The starting design is a 74-residue helical minibinder modelled against an AAA family ATPase from Gammaproteobacteria.

Target sequence: MVTPALSLADLGPRICILGPSNSGKSTLAHAIAHKTALPLVHLDQLYHLPNTHWQARGEAEFLQLHQAAIAEHRWVMDGNYVRCLPDRLARATGLILLEISTTRSVLRYFRRTLLDAQRVGGVVAAGQQERISWEMLRYLLLYTRSKQPRNREMFASWQQPKLLLSSAAELQACYQAWGLTR

Starting design: PSLRALFAAQRIRRMFVDGLTPEEILRIMRELEGPAAYDRYKDMLLSGAPPREFLARYLRDNGYSDAQVERILR

Structure prediction before any mutation:
């Protein structure tokens, strides 16, 4: 059994959680917030107008909400928005970086996109599935090559409590060791 | 209307949400959709167009009607 190197208390009152969409970071953030009674902030919800998936707030409004959220004394925050990451890290007391297998990320991305396609009343035709699959794989390769080294470099330079979770087993070990529920 | 384009729009939306720069988004679009896509969208992205406006333009260019775009981009 893999045991995380840090206790939940070691991460302190302001926990920043980063990772690809579909890595399980929002679920982990919710579980940590529930266990610790820390306020939960999902950056995607600050980025978008309420109850929308596709409608970004104006940039000034998002930045105001972001700065107000990180100014609080206690929080668990998940989300990537890399242009504001230095501000979040300046306030954070603990950092969790999720790097989950690209195969699982591909499957989760595909399922999520098919759910979005259902809102327009369509099912992906078999011929289009092949092209969609190739474009998705190429996207994940390009995205991983551009983002993963940057995240690893940031993680290496962070000097406060930190944890890298690179497998489902390591993530599960955190749930078990910290008494988290999904 | 192209279902491929809806998958691509979701991908582009994710890049905006992750805070990638217009240059980074264009580079990925060039690699996935070719230099014609780069040329078509370069000016709009680099001028700082709002993400919803860009995504609406992208979907309309790929066969979605104005009504469909409104339903998708809710």
């Amino acid at each position: 059994m893999v045991t995380p190197a840090l206790s939940l208390a070691d991460l302190g009152p302001r926990i920043c959680i980063l990772g690809p969409s579909n890595s399980g970071k929002s679920t982990l953030a919710h579980a940590i917030a529930h266990k610790t009674a820390l306020p939960l902030v999902h950056l995607d919800q600050l980025y978008h107008l309420p109850n929308t998936h596709w409608q970004a707030r104006g940039e000034a409004e998002f930045l105001q909400l972001h700065q107000a959220a990180i100014a609080e004394h206690r929080w668990v925050m998940d989300g990537n928005y890399v242009r504001c990451l230095p501000d979040r890290l300046a306030r954070a007391t603990g950092l969790i970086l999720l790097e989950i297998s690209t195969t699982r990320s591909v499957l989760r991305y595909f399922r999520r996109t098919l759910l979005d396609a259902q809102r327009v009343g369509g099912v992906v035709a078999a011929g289009q599935q092949e092209r969609i699959s190739w474009e998705m794989l190429r996207y994940l390769l390009l995205y991983t090559r551009s983002k993963q080294p940057r995240n690893r470099e940031m993680f290496a330079s962070w000097q406060q409590p930190k944890l890298l979770l690179s497998s489902a087993a390591e993530l599960q070990a955190c749930y078990q060791a910290w008494g988290l529920t999904r | 209307p192209s279902l491929r384009a809806l998958f691509a729009a979701q991908r582009i939306r994710r890049m905006f949400v992750d805070g990638l720069t217009p240059e980074e988004i264009l580079r990925i679009m060039r690699e996935l959709e070719g230099p014609a896509a780069y040329d078509r969208y370069k000016d709009m992205l680099l001028s700082g167009a709002p993400p919803r406006e860009f995504l609406a333009r992208y979907l309309r260019d790929n066969g979605y009607s104005d009504a469909q775009v409104e339903r998708i981009l809710r």

The binder's first helix runs across the target, from Phe110 and Thr113 at one end, past Tyr109 and Tyr139, to Asn80 and Val82 at the other. Its second helix meets target Arg138, Leu142 and Arg150, while its fourth and fifth helices lie against a target loop carrying Trp54.

All structures and outcomes here come from computer prediction, with no laboratory measurement behind them. Each mutant is compared with the baseline, the best design up to that point, and every swap is made in the binder.

## Mutant 1: position 18

The swap p.Asp18Ala is predicted to be harmful. Near the end of the first helix, Asp18 hydrogen-bonds to target Asn80 and Tyr143, and its backbone pairs with that of target Val82. Alanine cannot make side-chain hydrogen bonds, and the mutant has no reliable placement, which suggests that the carboxylate helps anchor the helix.

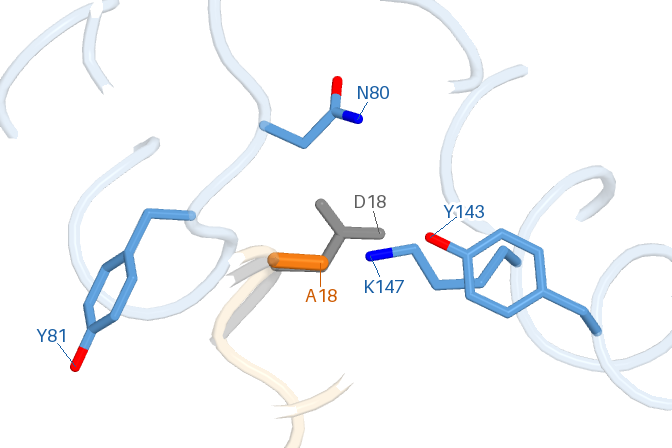
The p.Asp18Ala mutant is laid onto the earlier pose, with the old side chain gray, the new one orange and target Asn80, Tyr81, Tyr143 and Lys147 blue. Here and below, any dashes link polar atoms that lie close in one sampled model; the text counts only contacts that most of the models share.

## Mutant 2: position 18

The calculation disfavors p.Asp18Gln, which likewise cannot be placed with confidence. Glutamine can hydrogen-bond but is longer and uncharged, so the site beside target Asn80 and Tyr143 probably needs aspartate's short reach, its charge, or both. The starting design remains the baseline.

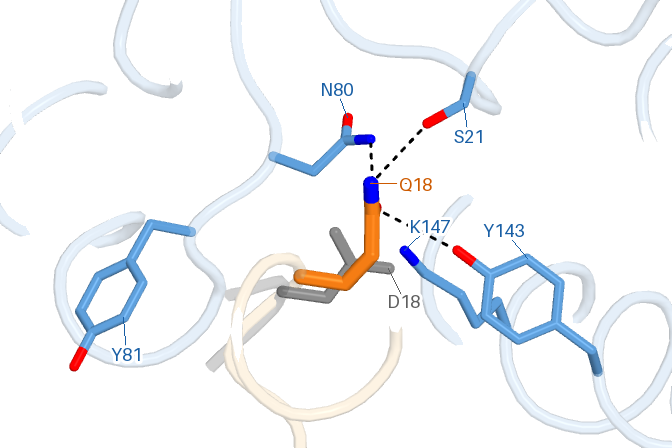
The p.Asp18Gln swap is shown with target Asn80, Tyr143 and Lys147.

## Mutant 3: position 11

With p.Arg11Thr, the modelled interaction gets much stronger. Midway along the first helix, arginine rests against target Tyr109 and Tyr139. Threonine hydrogen-bonds to Tyr109 and touches Tyr139 and Tyr143. Binder Ala8 and Ile12 now reach Tyr139 too, and binder Phe7 reaches target Met136. A compact side chain with a hydroxyl plausibly lets the helix settle closer among these tyrosines. This mutant becomes the baseline.

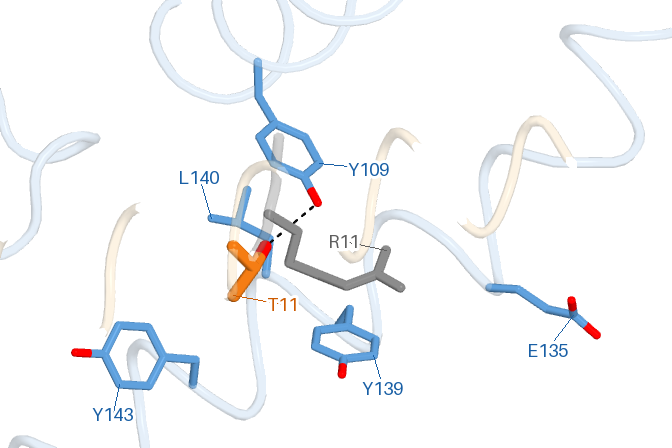
The p.Arg11Thr swap is shown with target Tyr109, Tyr139 and Tyr143.

## Mutant 4: positions 13 and 24

Together, p.Arg13Gly and p.Glu24Asp are predicted to bind worse. Arg13, in the first helix, hydrogen-bonds to target His48 and His53 and lies against Trp54, whereas glycine only grazes Trp54. In the second helix, Asp24 keeps the salt bridge that glutamate makes to target Arg150. The lost arginine contacts and glycine's poor helix propensity are the likelier causes, though neither swap is tested alone.

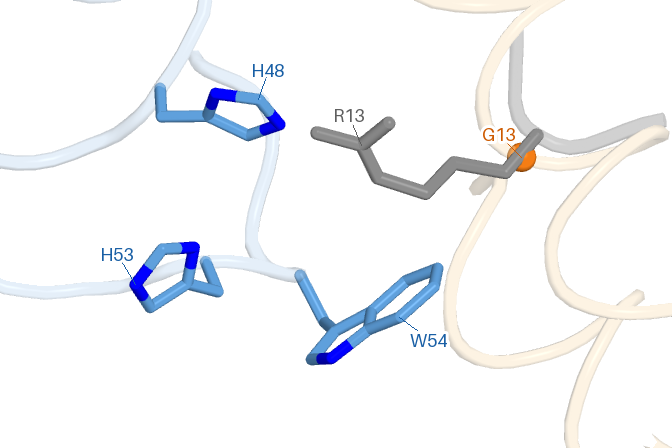
The p.Arg13Gly swap is shown with target His48, His53 and Trp54.

## Mutant 5: position 17

The design carrying p.Val17Glu is predicted to bind far worse. Valine, in the first helix, offers a nonpolar surface to target Tyr47 and His48. Glutamate keeps those contacts and adds a hydrogen bond to His48, but brings a negative charge close to target Asp44. That repulsion probably outweighs the new bond.

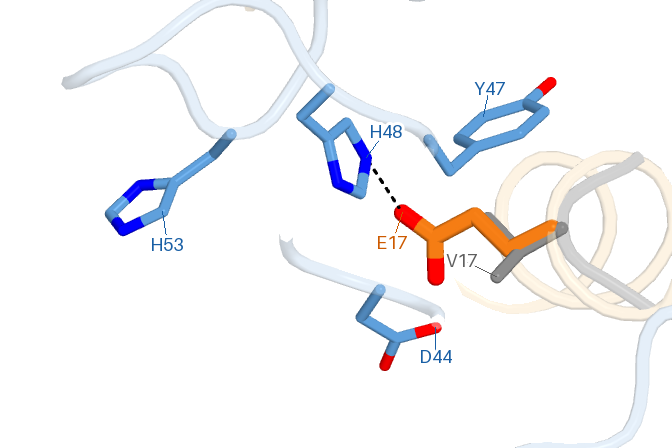
The p.Val17Glu swap is shown with target Asp44, Tyr47 and His48.

## Mutant 6: position 52

In the fourth helix, p.Arg52Met is predicted to be harmless. Arginine touches target Gln55, and methionine touches both Gln55 and Trp54. Neither the lost charge nor the added contact appears to matter much, and the baseline keeps arginine.

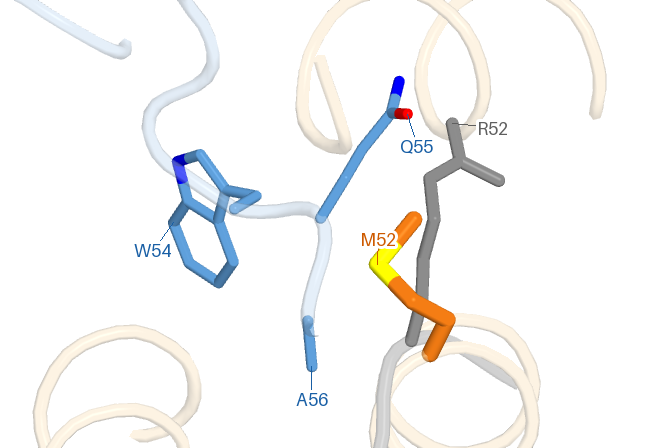
The p.Arg52Met swap is shown with target Trp54, Gln55 and Ala56.

## Mutant 7: positions 13 and 74

The modelled interaction gets weaker when p.Arg13Lys is combined with p.Arg74Ser. Lysine keeps the hydrogen bond to the backbone of target His53 but loses those to the His48 and His53 side chains, perhaps because its amine offers fewer bonding directions than a guanidinium group. At the binder's C-terminus, Arg74 pairs its backbone with target His53 and Trp54, which serine scarcely reaches. Either loss could be responsible.

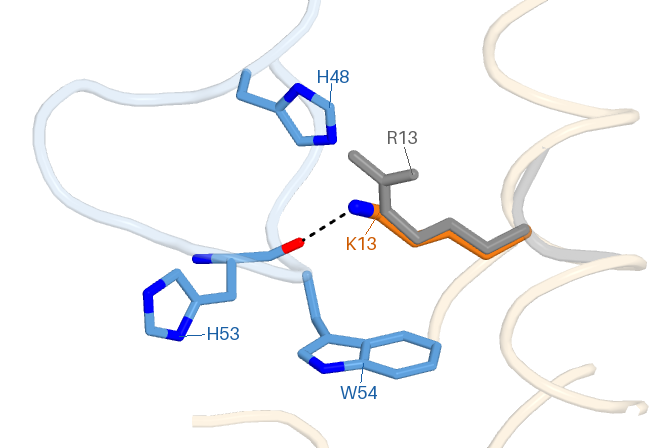
The p.Arg13Lys swap is shown with target His48, His53 and Trp54.

## Mutant 8: positions 7 and 74

Pairing p.Phe7Val with p.Arg74Ser is also disfavored by the calculation. Phe7, in the first helix, sits against target Tyr109, Phe110, Thr113 and Met136. Valine retains Thr113 and Met136 and adds Leu140, but no longer lies against the aromatic rings. Ser74 again loses the backbone pairing. Valine may be too small for this patch, although its effect cannot be separated from serine's.

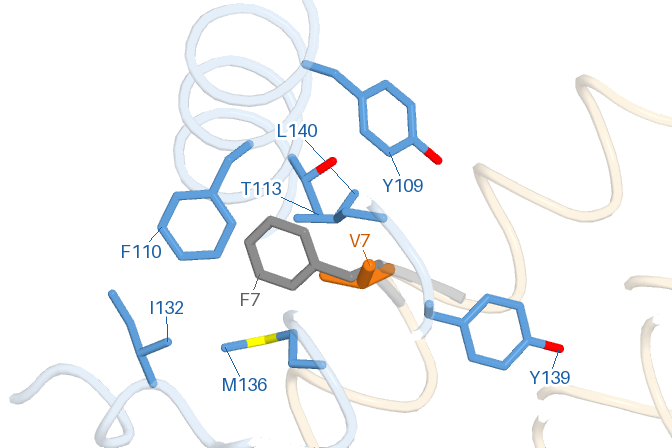
The p.Phe7Val swap is shown with target Tyr109, Phe110, Thr113, Met136 and Leu140.

## Mutant 9: position 74

On its own, p.Arg74Lys leaves predicted binding about the same. Lysine gives up the backbone pairing with target His53 and Trp54, but also avoids arginine's close approach to the like-charged target Arg119. These effects may cancel, or the terminal pairing may simply contribute little. The swap is not kept.

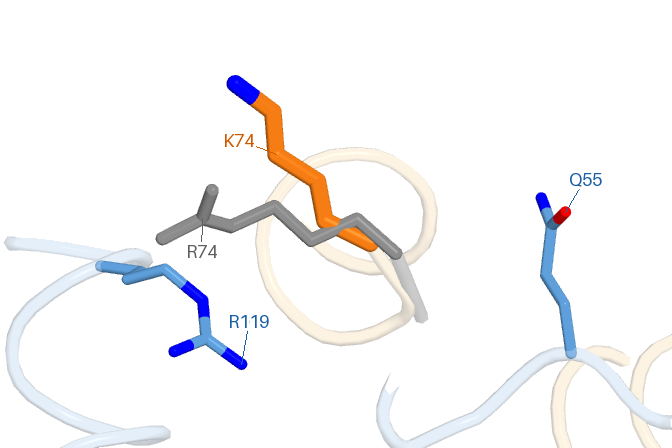
The p.Arg74Lys swap is shown with target Gln55 and Arg119.

## Mutant 10: position 14

The first-helix swap p.Arg14Leu is predicted to be harmless. Arginine forms a salt bridge with target Asp44 and touches Ser21 and Tyr143, but also sits near the positive target Lys25. Leucine contacts only Ser21. The salt bridge seems dispensable, possibly because the neighbouring repulsion offsets it. The baseline is unchanged.

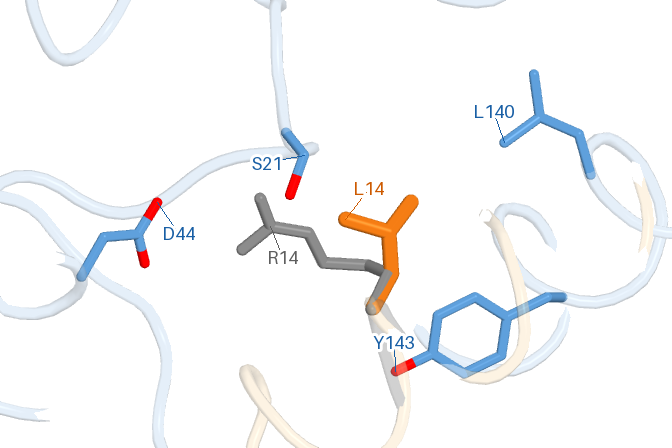
The p.Arg14Leu swap is shown with target Ser21, Asp44 and Tyr143.

## Mutant 11: position 73

The calculation favors p.Leu73Thr, in the fifth helix. Both residues rest against target Trp54. Elsewhere, binder Glu31 gains contact with target Leu142, while binder Gln10 and Arg13 lose hydrogen bonds to target His53 and His48, respectively. The contacts do not explain the gain, though a smaller, more polar residue may suit this spot. The baseline now carries Thr11 and Thr73.

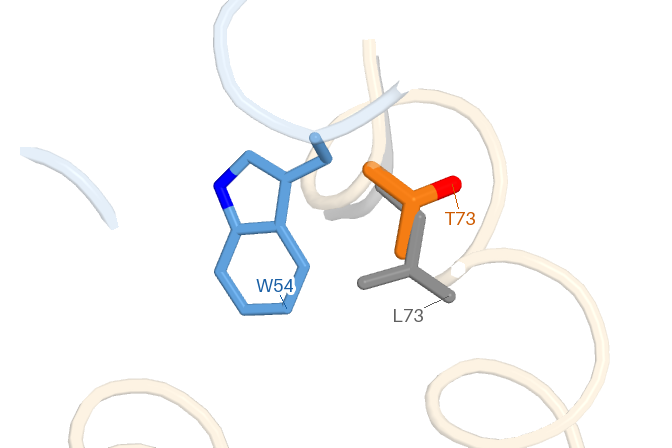
The p.Leu73Thr swap is shown with target Trp54.

## Mutant 12: position 10

Introducing p.Gln10Ser makes little difference to the modelled interaction. Glutamine extends from the first helix to touch target Trp54 and hydrogen-bond to Asp116, whereas the shorter serine only brushes Trp54 and Tyr109. That hydrogen bond appears to add little, and the baseline keeps glutamine.

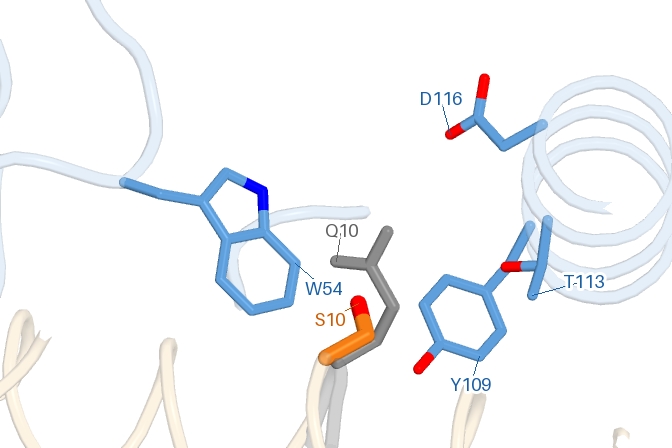
The p.Gln10Ser swap is shown with target Trp54, Tyr109 and Asp116.

## Mutant 13: position 72

The fifth-helix swap p.Ile72Lys is predicted to be harmful. Isoleucine lies against target Trp54 and Val120 and makes a backbone hydrogen bond to Trp54. Lysine still touches both and gains a salt bridge to target Asp116, but the backbone bond goes, as does the one from binder Gln68 to the backbone of target Gly121. A branched hydrophobic residue probably seats this helix better than a flexible, charged one.

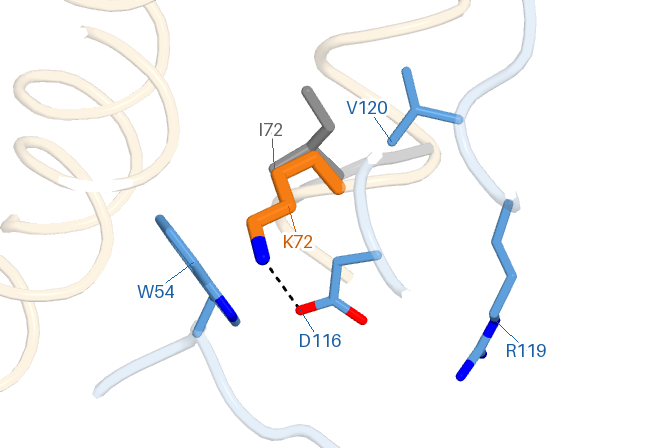
The p.Ile72Lys swap is shown with target Trp54, Asp116 and Val120.

## Mutant 14: position 31

With p.Glu31Asp, the design is predicted to bind about as well as the baseline, which it does not replace. Glutamate, in the second helix, touches target Leu142, while the shorter aspartate makes only marginal contact with target Arg138. Binder Arg4 meanwhile gains a salt bridge to target Glu135. The Leu142 contact seems minor or easily offset.

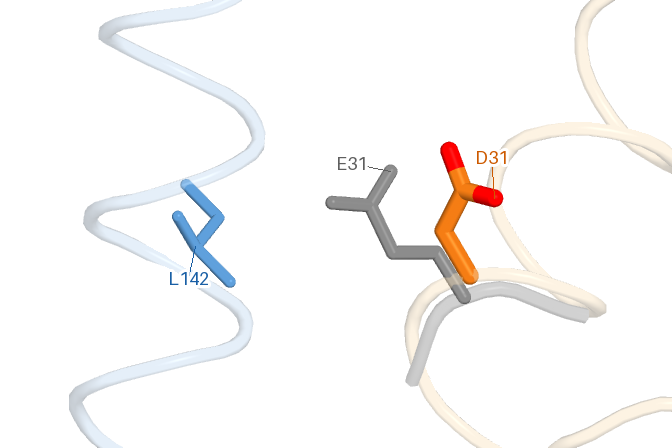
The p.Glu31Asp swap is shown with target Leu142.

## Mutant 15: position 7

The calculation is indifferent to p.Phe7Ile. Isoleucine gives up phenylalanine's contacts with target Tyr109 and Leu114, keeps Phe110, Thr113 and Met136, and adds Leu140. An aromatic ring thus seems unnecessary if the residue is large enough to cover the hydrophobic patch. Unlike valine in mutant 8, isoleucine still reaches Phe110. The baseline retains phenylalanine.

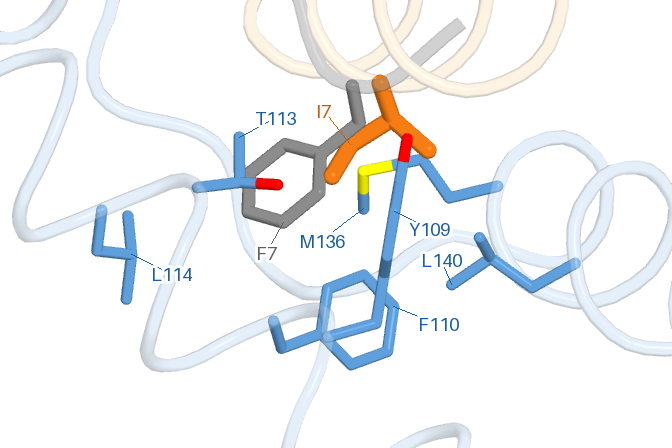
The p.Phe7Ile swap is shown with target Phe110, Thr113, Met136 and Leu140.

## Mutant 16: position 73

After p.Thr73Phe, the modelled interaction gets weaker. Phenylalanine touches target Trp54, as threonine does, but distant contacts shift: binder Ile12 leaves target Tyr139, and binder Glu31 leaves target Leu142. The local contacts give no clear cause. Since threonine is favored over both leucine and phenylalanine, hydrophobic bulk here may disturb how the binder sits.

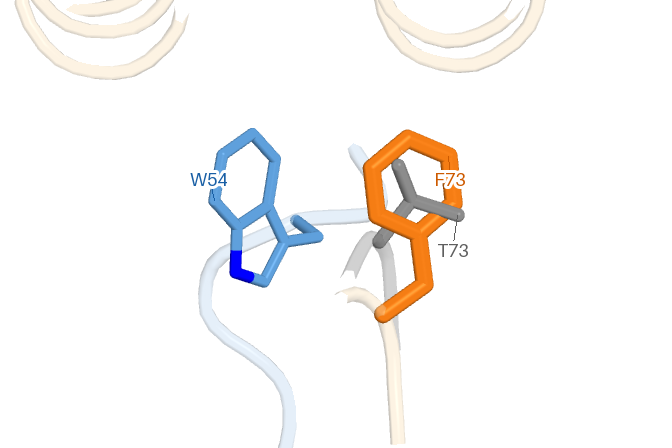
The p.Thr73Phe swap is shown with target Trp54.

## Mutant 17: positions 17 and 32

The combination of p.Val17Met and p.Leu32Ala is predicted to be helpful. Methionine touches target Asp44, Tyr47 and His48, as valine does, without the charge that glutamate brings. In the second helix, leucine contacts target Arg138, Tyr139 and Leu142, whereas alanine keeps Tyr139 and makes a backbone hydrogen bond to Arg138. Binder Leu3 and Gln10 also gain contact with target Thr113. The smaller residue at 32 may allow a closer approach, but neither swap can be credited alone. Both are carried forward.

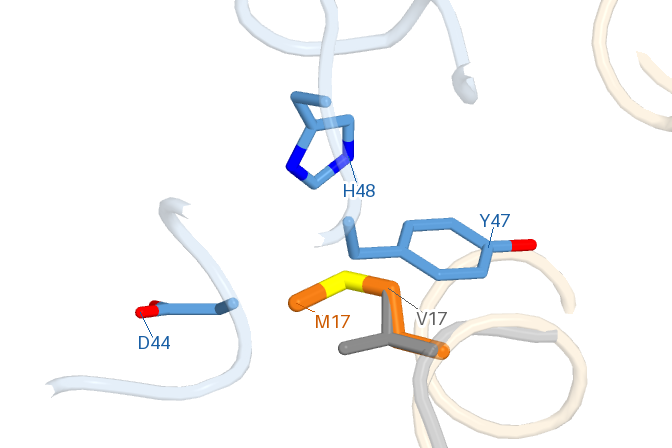
The p.Val17Met swap is shown with target Asp44, Tyr47 and His48.

## The resulting design

The best design overall carries p.Arg11Thr, p.Val17Met, p.Leu32Ala and p.Leu73Thr. It is predicted to bind far better than the starting design, with a confidently modelled interface.

Final design: PSLRALFAAQTIRRMFMDGLTPEEILRIMREAEGPAAYDRYKDMLLSGAPPREFLARYLRDNGYSDAQVERITR

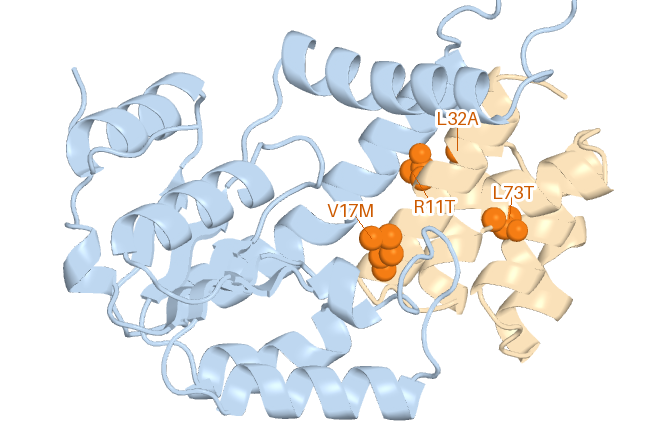
The final complex is shown with the target pale blue, the binder pale orange and the side chains that differ from the start as orange spheres.

The predictions favor a binder whose first helix carries most of the interface. They favor a sizeable hydrophobic residue at 7 against target Phe110 and Met136, a compact threonine at 11 among target Tyr109, Tyr139 and Tyr143, and aspartate at 18 beside target Asn80, Tyr143 and Lys147. Position 17 suits an uncharged, nonpolar residue, with methionine favored in combination with alanine at 32. Arginine at 13 appears worth keeping, though it is only replaced in paired swaps. Against target Trp54, the calculation prefers isoleucine at 72 and a small threonine at 73, while positions 10, 14, 31, 52 and 74 tolerate the single swaps tried.

The predictions argue against a negative charge at 17 beside target Asp44, alanine or glutamine at 18, arginine at 11, lysine at 72 and hydrophobic bulk at 73. A new hydrogen bond or salt bridge is not enough when it comes with charge repulsion or a poorer fit.